# Reading the interface of a minibinder for a PadR regulator

The starting design is an 89-residue helical minibinder whose first two helices lie against a DNA-binding PadR family transcriptional regulator from Actinomycetes.

Target sequence: MGPHGGRRGFGGGEGGRMRRGMVPDLVLTALLDGPAHGYELMDRLERFSGGSWRPSPGSIYPLLQMFQDTGLVSSSETDGRKVFDLTGDGRDRAAERRVDAFGAGFPSDPREHSQLRTEMHQLRAAAQQVSAIASPEAVDQAVAIVKNARQALYRLLAEQ

Starting design: SKKERKMKNKKIVKKLVESLIKYAKDPKVSNGFNKSDHEVRLNDLYFFADQLDITDEELLEILEEVKKDASPEEKEFIDYLMEEVKEEM

Predicted structure:
Amino acid sequence: MGPHGGRRGFGGGEGGRMRRGMVPDLVLTALLDGPAHGYELMDRLERFSGGSWRPSPGSIYPLLQMFQDTGLVSSSETDGRKVFDLTGDGRDRAAERRVDAFGAGFPSDPREHSQLRTEMHQLRAAAQQVSAIASPEAVDQAVAIVKNARQALYRLLAEQ
Amino acid sequence: SKKERKMKNKKIVKKLVESLIKYAKDPKVSNGFNKSDHEVRLNDLYFFADQLDITDEELLEILEEVKKDASPEEKEFIDYLMEEVKEEM
């Protein structure tokens, strides 16, 4: 099933499936980094995905218009170009949904979130490498490693 | 009323479908109805449908309504959206 096949969710292929409504939440999250015109916003989204995804103008501008119509985004003109920024409601939505947009439940403390988030990213990358090139036995060991880590984190929470 | 709010919300979602078509056809911002944009467009519909309490069945009805006056290319895009929505139901 190719990237555009659509059978395993609307994204298709084995690279994972976008959650319903993930794209708007990602766009709102990207605007937390500050105001942007549409092209700059597309660049941010491309960077956030590691180069794997970049929306086109034909897909992003209708979304920005609907965000304006529903009060999540405002626009102003700077140097002849429209600049988009979150409203108060938009910031509240982005903060609430940031966890859902990235598929991970990281706390909001900047210091703790930064280090833990980095380690989770590196773990995902390592797991993907193992899954792509390692023997079935090594994959089984990797699953056990990840399962043990998950259980250890829950035990840590239970000791509070 | 609840019925009036539902009708209002359906009109908002219909406007989104029409806007997605409009921007997909605008040569200044788009190269037409390409598949990589289809995922984003469907995601937009789901986001606003969920926020406005529009069910998948109601979304299909809205898509059928827009399809009635659509050009052949637009109908192909709308059929893609309807097929994906049906698959998730």

Binder helix 1 runs along the target helix bearing Y61, P62, M66 and D69. Binder helix 2 touches that helix too, and reaches across to target R19 through P24, where a loop leads into another helix. Every structure and outcome here reflects a model's view of the interface, with nothing measured in a lab. Each mutant is compared with the baseline, meaning the best design so far.

## The aromatic on helix 1 and the target loop

The first change is Y23→F, at a binder tyrosine resting on target Y61 and P62. It registers as possibly making no difference to predicted affinity, so the baseline stays. Phenylalanine keeps both contacts and adds target Q65, which suggests that the ring does the work and the hydroxyl is dispensable.

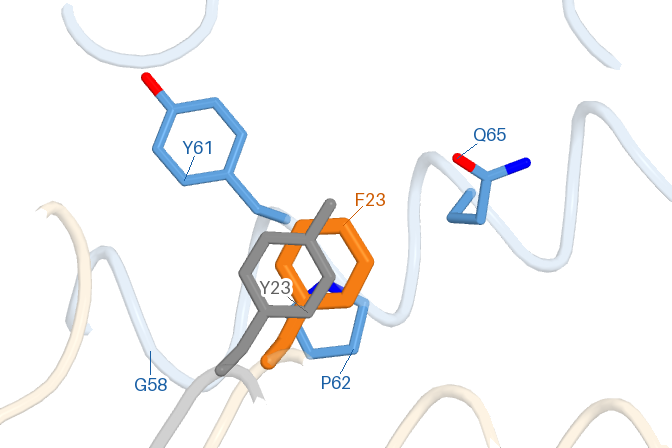
Y23→F near target Y61, P62 and Q65, with the old side chain gray, the new one orange and target residues blue. Each close-up shows one of several predicted models, with close polar atoms joined by dashes; the text goes by what most predictions agree on, which may be fewer bonds.

N43→L replaces a binder asparagine that touches target F10, G21 and V23 and hydrogen-bonds to the backbone of R19, G21, M22 and V23. The predicted effect on binding is a decrease. The mutant cannot be placed reliably on the target, probably because a leucine side chain, though similar in size, offers that backbone no hydrogen bonds.

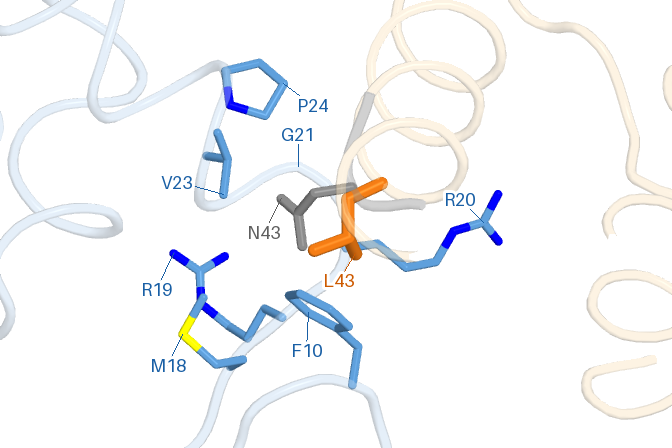
N43→L beside target F10, M18 through G21, and V23.

## Around target M66 and F67

I12→L alters a helix 1 residue that only grazes target M66. Carrying it, the binder is predicted to bind better than the baseline, and L12 goes forward. Leucine lightly brushes target M66 and D69, contacts too faint to explain the gain. Its greater preference for helices may contribute.

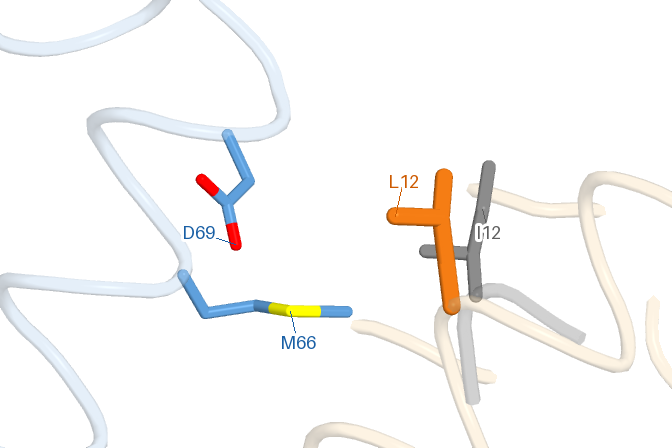
I12→L next to target M66 and D69.

F48→R changes a helix 2 ring seated against target L63, M66, F67 and T70. The prediction marks this as probably a worse binder. No dependable pose emerges, plausibly because a charged group is costly to bury on such a hydrophobic patch.

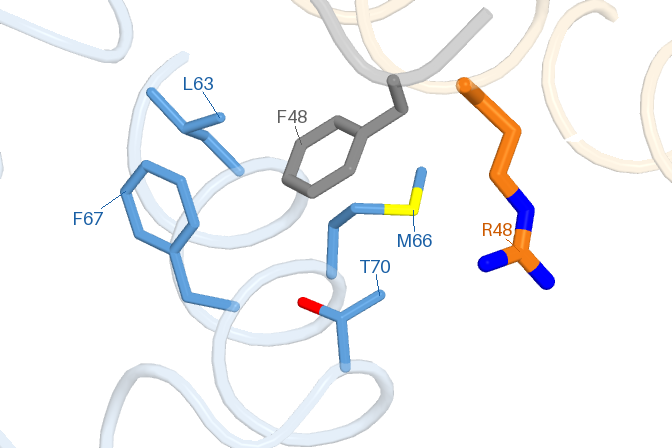
F48→R facing target L63, M66, F67 and T70.

Next door, F47→Q replaces a binder ring lodged among target G21, P24, F67, L72 and R93. This mutant's affinity is estimated to be far lower than the baseline's. Its placement is uncertain, but glutamine presumably lacks the broad nonpolar face needed to bridge these separate stretches of the target.

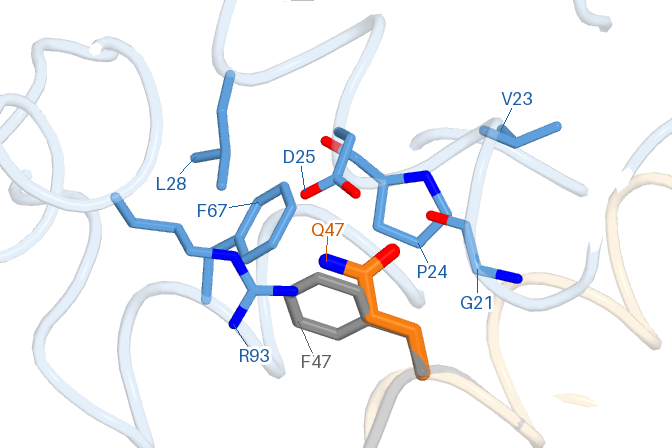
F47→Q laid onto the baseline's pose, among target G21, P24, F67 and R93.

F47→D puts aspartate in place of the same ring between target P24 and F67. Versus the baseline, it is predicted to bind far worse, and the pose is again unresolved. Target R93 might look like a salt-bridge partner, but a short carboxylate probably leaves the pocket empty, and nearby target D25 may repel it.

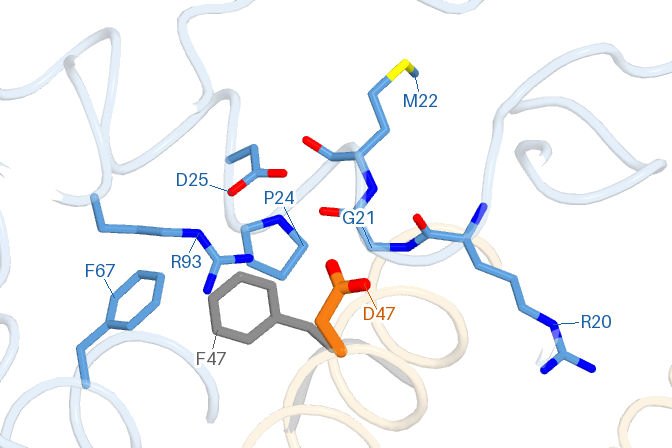
F47→D laid onto the baseline's pose, near target P24, D25, F67 and R93.

F48→L swaps the ring on target L63, M66, F67 and T70 for a smaller hydrophobe. The prediction flags a possible loss of affinity. Of those partners, leucine retains only M66. Elsewhere, binder K15 gains packing against target D69 and binder F47 against target M66, while binder V29 loses its packing with target G58. Leucine seems too small to cover the patch.

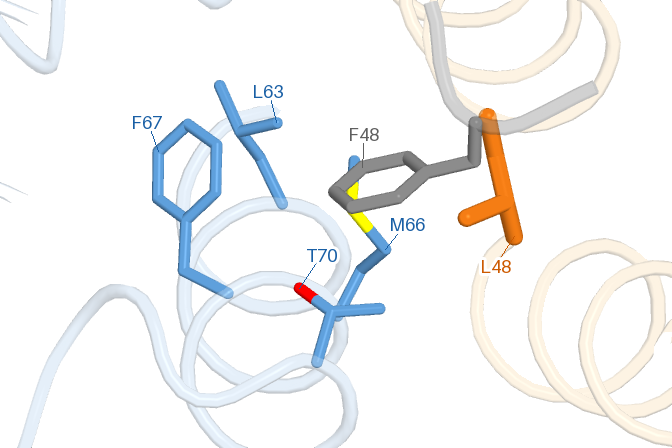
F48→L against target L63, M66, F67 and T70.

F48→M offers that same patch a longer, flexible side chain in place of the ring. The computed effect on binding is a large decrease, and no trustworthy pose results. Taken with arginine and leucine, this suggests that the site needs a flat, rigid shape as well as hydrophobicity. The contacts do not explain why methionine falls so far.

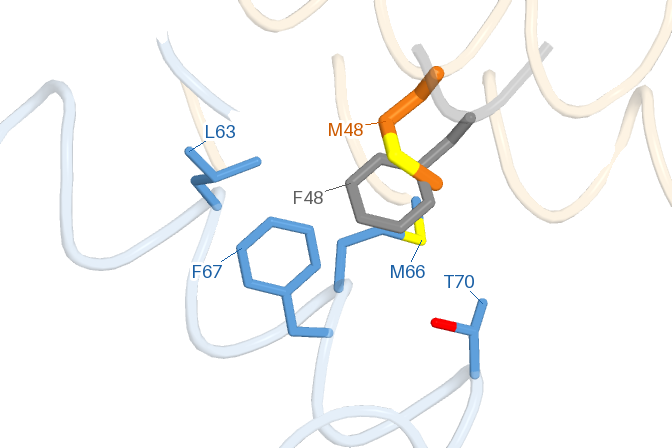
F48→M with target L63, M66, F67 and T70.

## The target loop and the adjoining pocket

N43→L comes up again, now alongside L12. In this baseline the asparagine touches target M18, G21 and V23 and makes the same backbone hydrogen bonds as before. With leucine there, the binder is expected to bind far worse. It again has no settled placement, consistent with those hydrogen bonds mattering in both backgrounds.

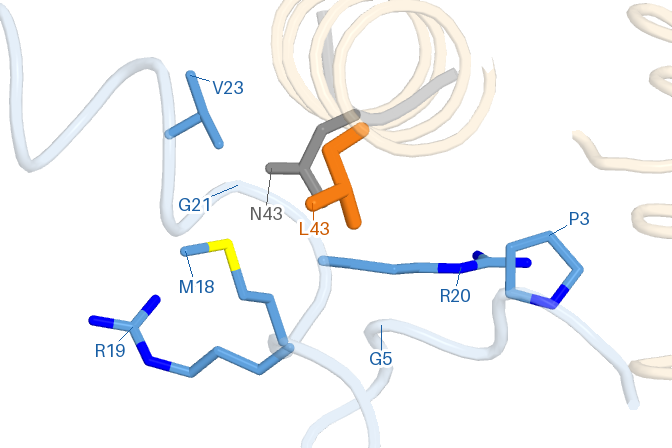
N43→L near target M18 through G21, and V23.

N43→E exchanges that backbone-binding amide for a longer, acidic side chain. The prediction reads as probably a neutral change, and N43 stays. Glutamate touches target V23 and hydrogen-bonds to the backbone of M22 and V23. Binder D56 also gains a salt bridge to target R7, while binder V29 stops packing against target G58. The first turn of a helix exposes backbone NH groups, so the likely requirement is a hydrogen-bond acceptor, which asparagine and glutamate have and leucine lacks.

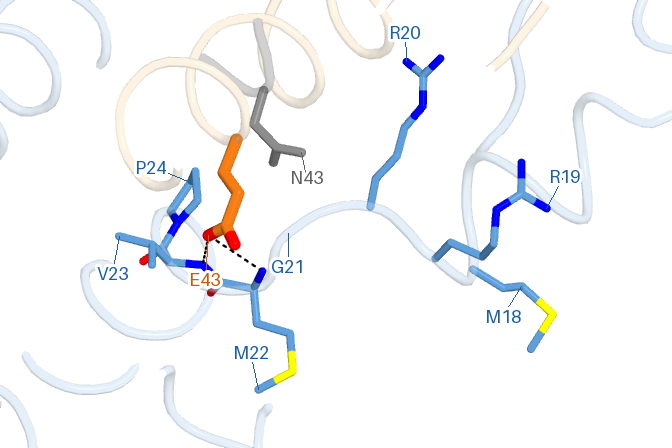
N43→E beside target M18 through P24.

F47→L puts a branched hydrophobe where the binder's ring meets target G21, P24, F67, L72 and R93. Estimated affinity is far below the baseline's, and the model finds no convincing arrangement. Since glutamine, aspartate and leucine all fare badly, the pocket probably depends on the size and flatness of the ring.

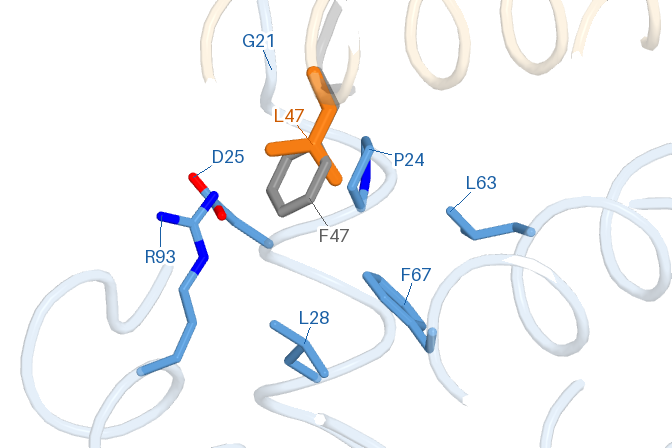
F47→L among target G21, P24, L28, F67 and R93.

## Along binder helix 2

L52→V shortens a binder residue that just skims target M66. Against the baseline, it is predicted to bind about equally well, and L52 is retained. Valine has no consistent target contact, although binder D50 picks up a salt bridge with target R20. There is apparently little packing to lose here in this design.

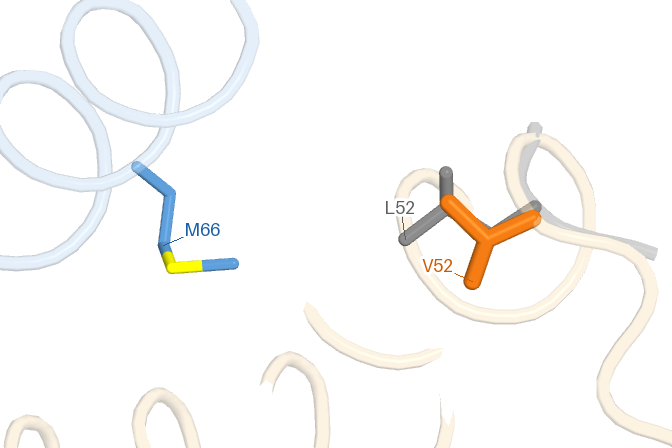
L52→V near target M66.

Q51→Y changes a binder glutamine in only glancing contact with target T70, L72 and R93. The prediction flags a possible large gain in affinity, and Y51 joins L12 in the baseline. Tyrosine settles against target T70 and L72, and binder L52 now rests on T70 as well. The ring likely covers surface that glutamine left open, extending the packing of binder F47 and F48 by a helical turn.

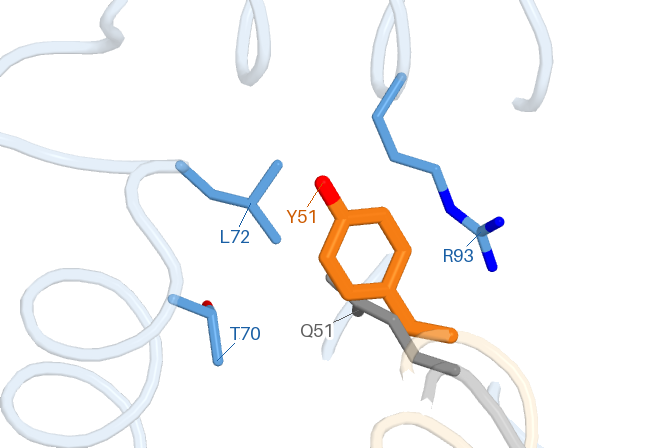
Q51→Y beside target T70, L72 and R93.

D44→I replaces a binder aspartate lying against target L63. The modelled effect on binding is an increase, so I44 is carried forward too. Isoleucine keeps that contact and adds target P24 and S59, while binder D50 forms a salt bridge with target R20. A carboxylate pays to shed its water beside a leucine, so the change probably removes that cost while filling the space better.

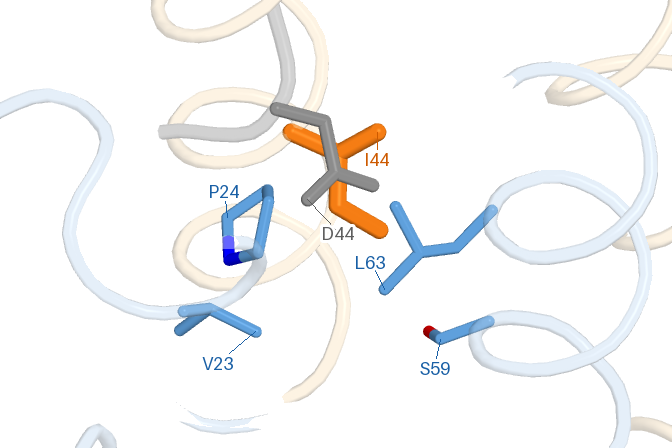
D44→I among target V23, P24, S59 and L63.

## Binder helices 1 and 4

L20→F enlarges a helix 1 side chain that sits on target P62. With this change, the binder is expected to bind much like the baseline, which keeps L20. Phenylalanine still touches only P62. Binder L12 gains packing with target M66 and D69, and binder L16 with target P62, but binder V29 loses its backbone hydrogen bond to target G58. These shifts may cancel out.

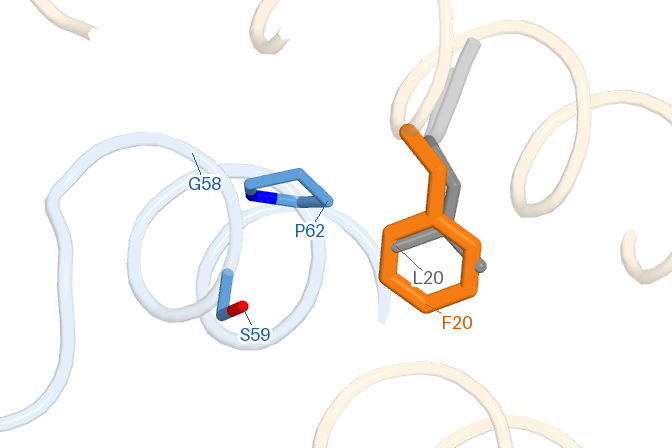
L20→F near target G58, S59 and P62.

E84→K reverses the charge of a helix 4 residue with no regular partner on the target. The prediction marks it as probably neutral, and E84 stays. Lysine finds no lasting partner either, so this position likely lies too far from the interface for its charge to matter.

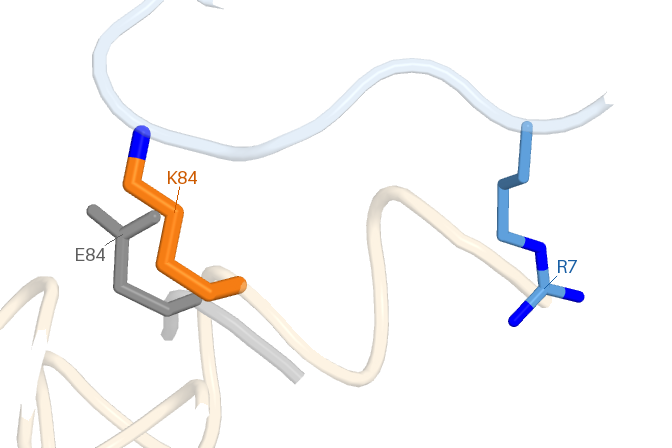
E84→K shown with target R7.

## What this target wants from a binder

The best design is the start with I12→L + D44→I + Q51→Y. It is predicted to bind far better than the starting design, and its interface is modelled with confidence.

Final sequence: SKKERKMKNKKLVKKLVESLIKYAKDPKVSNGFNKSDHEVRLNILYFFADYLDITDEELLEILEEVKKDASPEEKEFIDYLMEEVKEEM

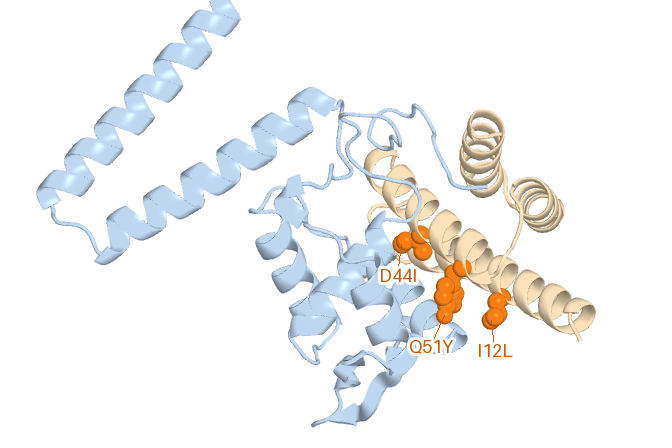
The whole final complex, with the target pale blue, the binder pale orange and the side chains that differ from the start as orange spheres.

The predictions favor an interface carried by binder helix 2, with phenylalanine at 47 in the pocket around target P24, F67 and R93, and phenylalanine at 48 across target L63, M66, F67 and T70. They reward extending that surface on both sides, with a hydrophobe such as isoleucine at 44 and a tyrosine ring at 51. Binder position 43 appears to need a hydrogen-bond acceptor for the backbone of target M22 and V23. On helix 1, leucine is preferred to isoleucine at 12, while binder positions 20, 23, 52 and 84 each tolerate the one change tried.

What the predictions disfavor is a purely nonpolar side chain at 43, an acid at 44, and giving up the ring at 47 or 48, even for an aliphatic hydrophobe.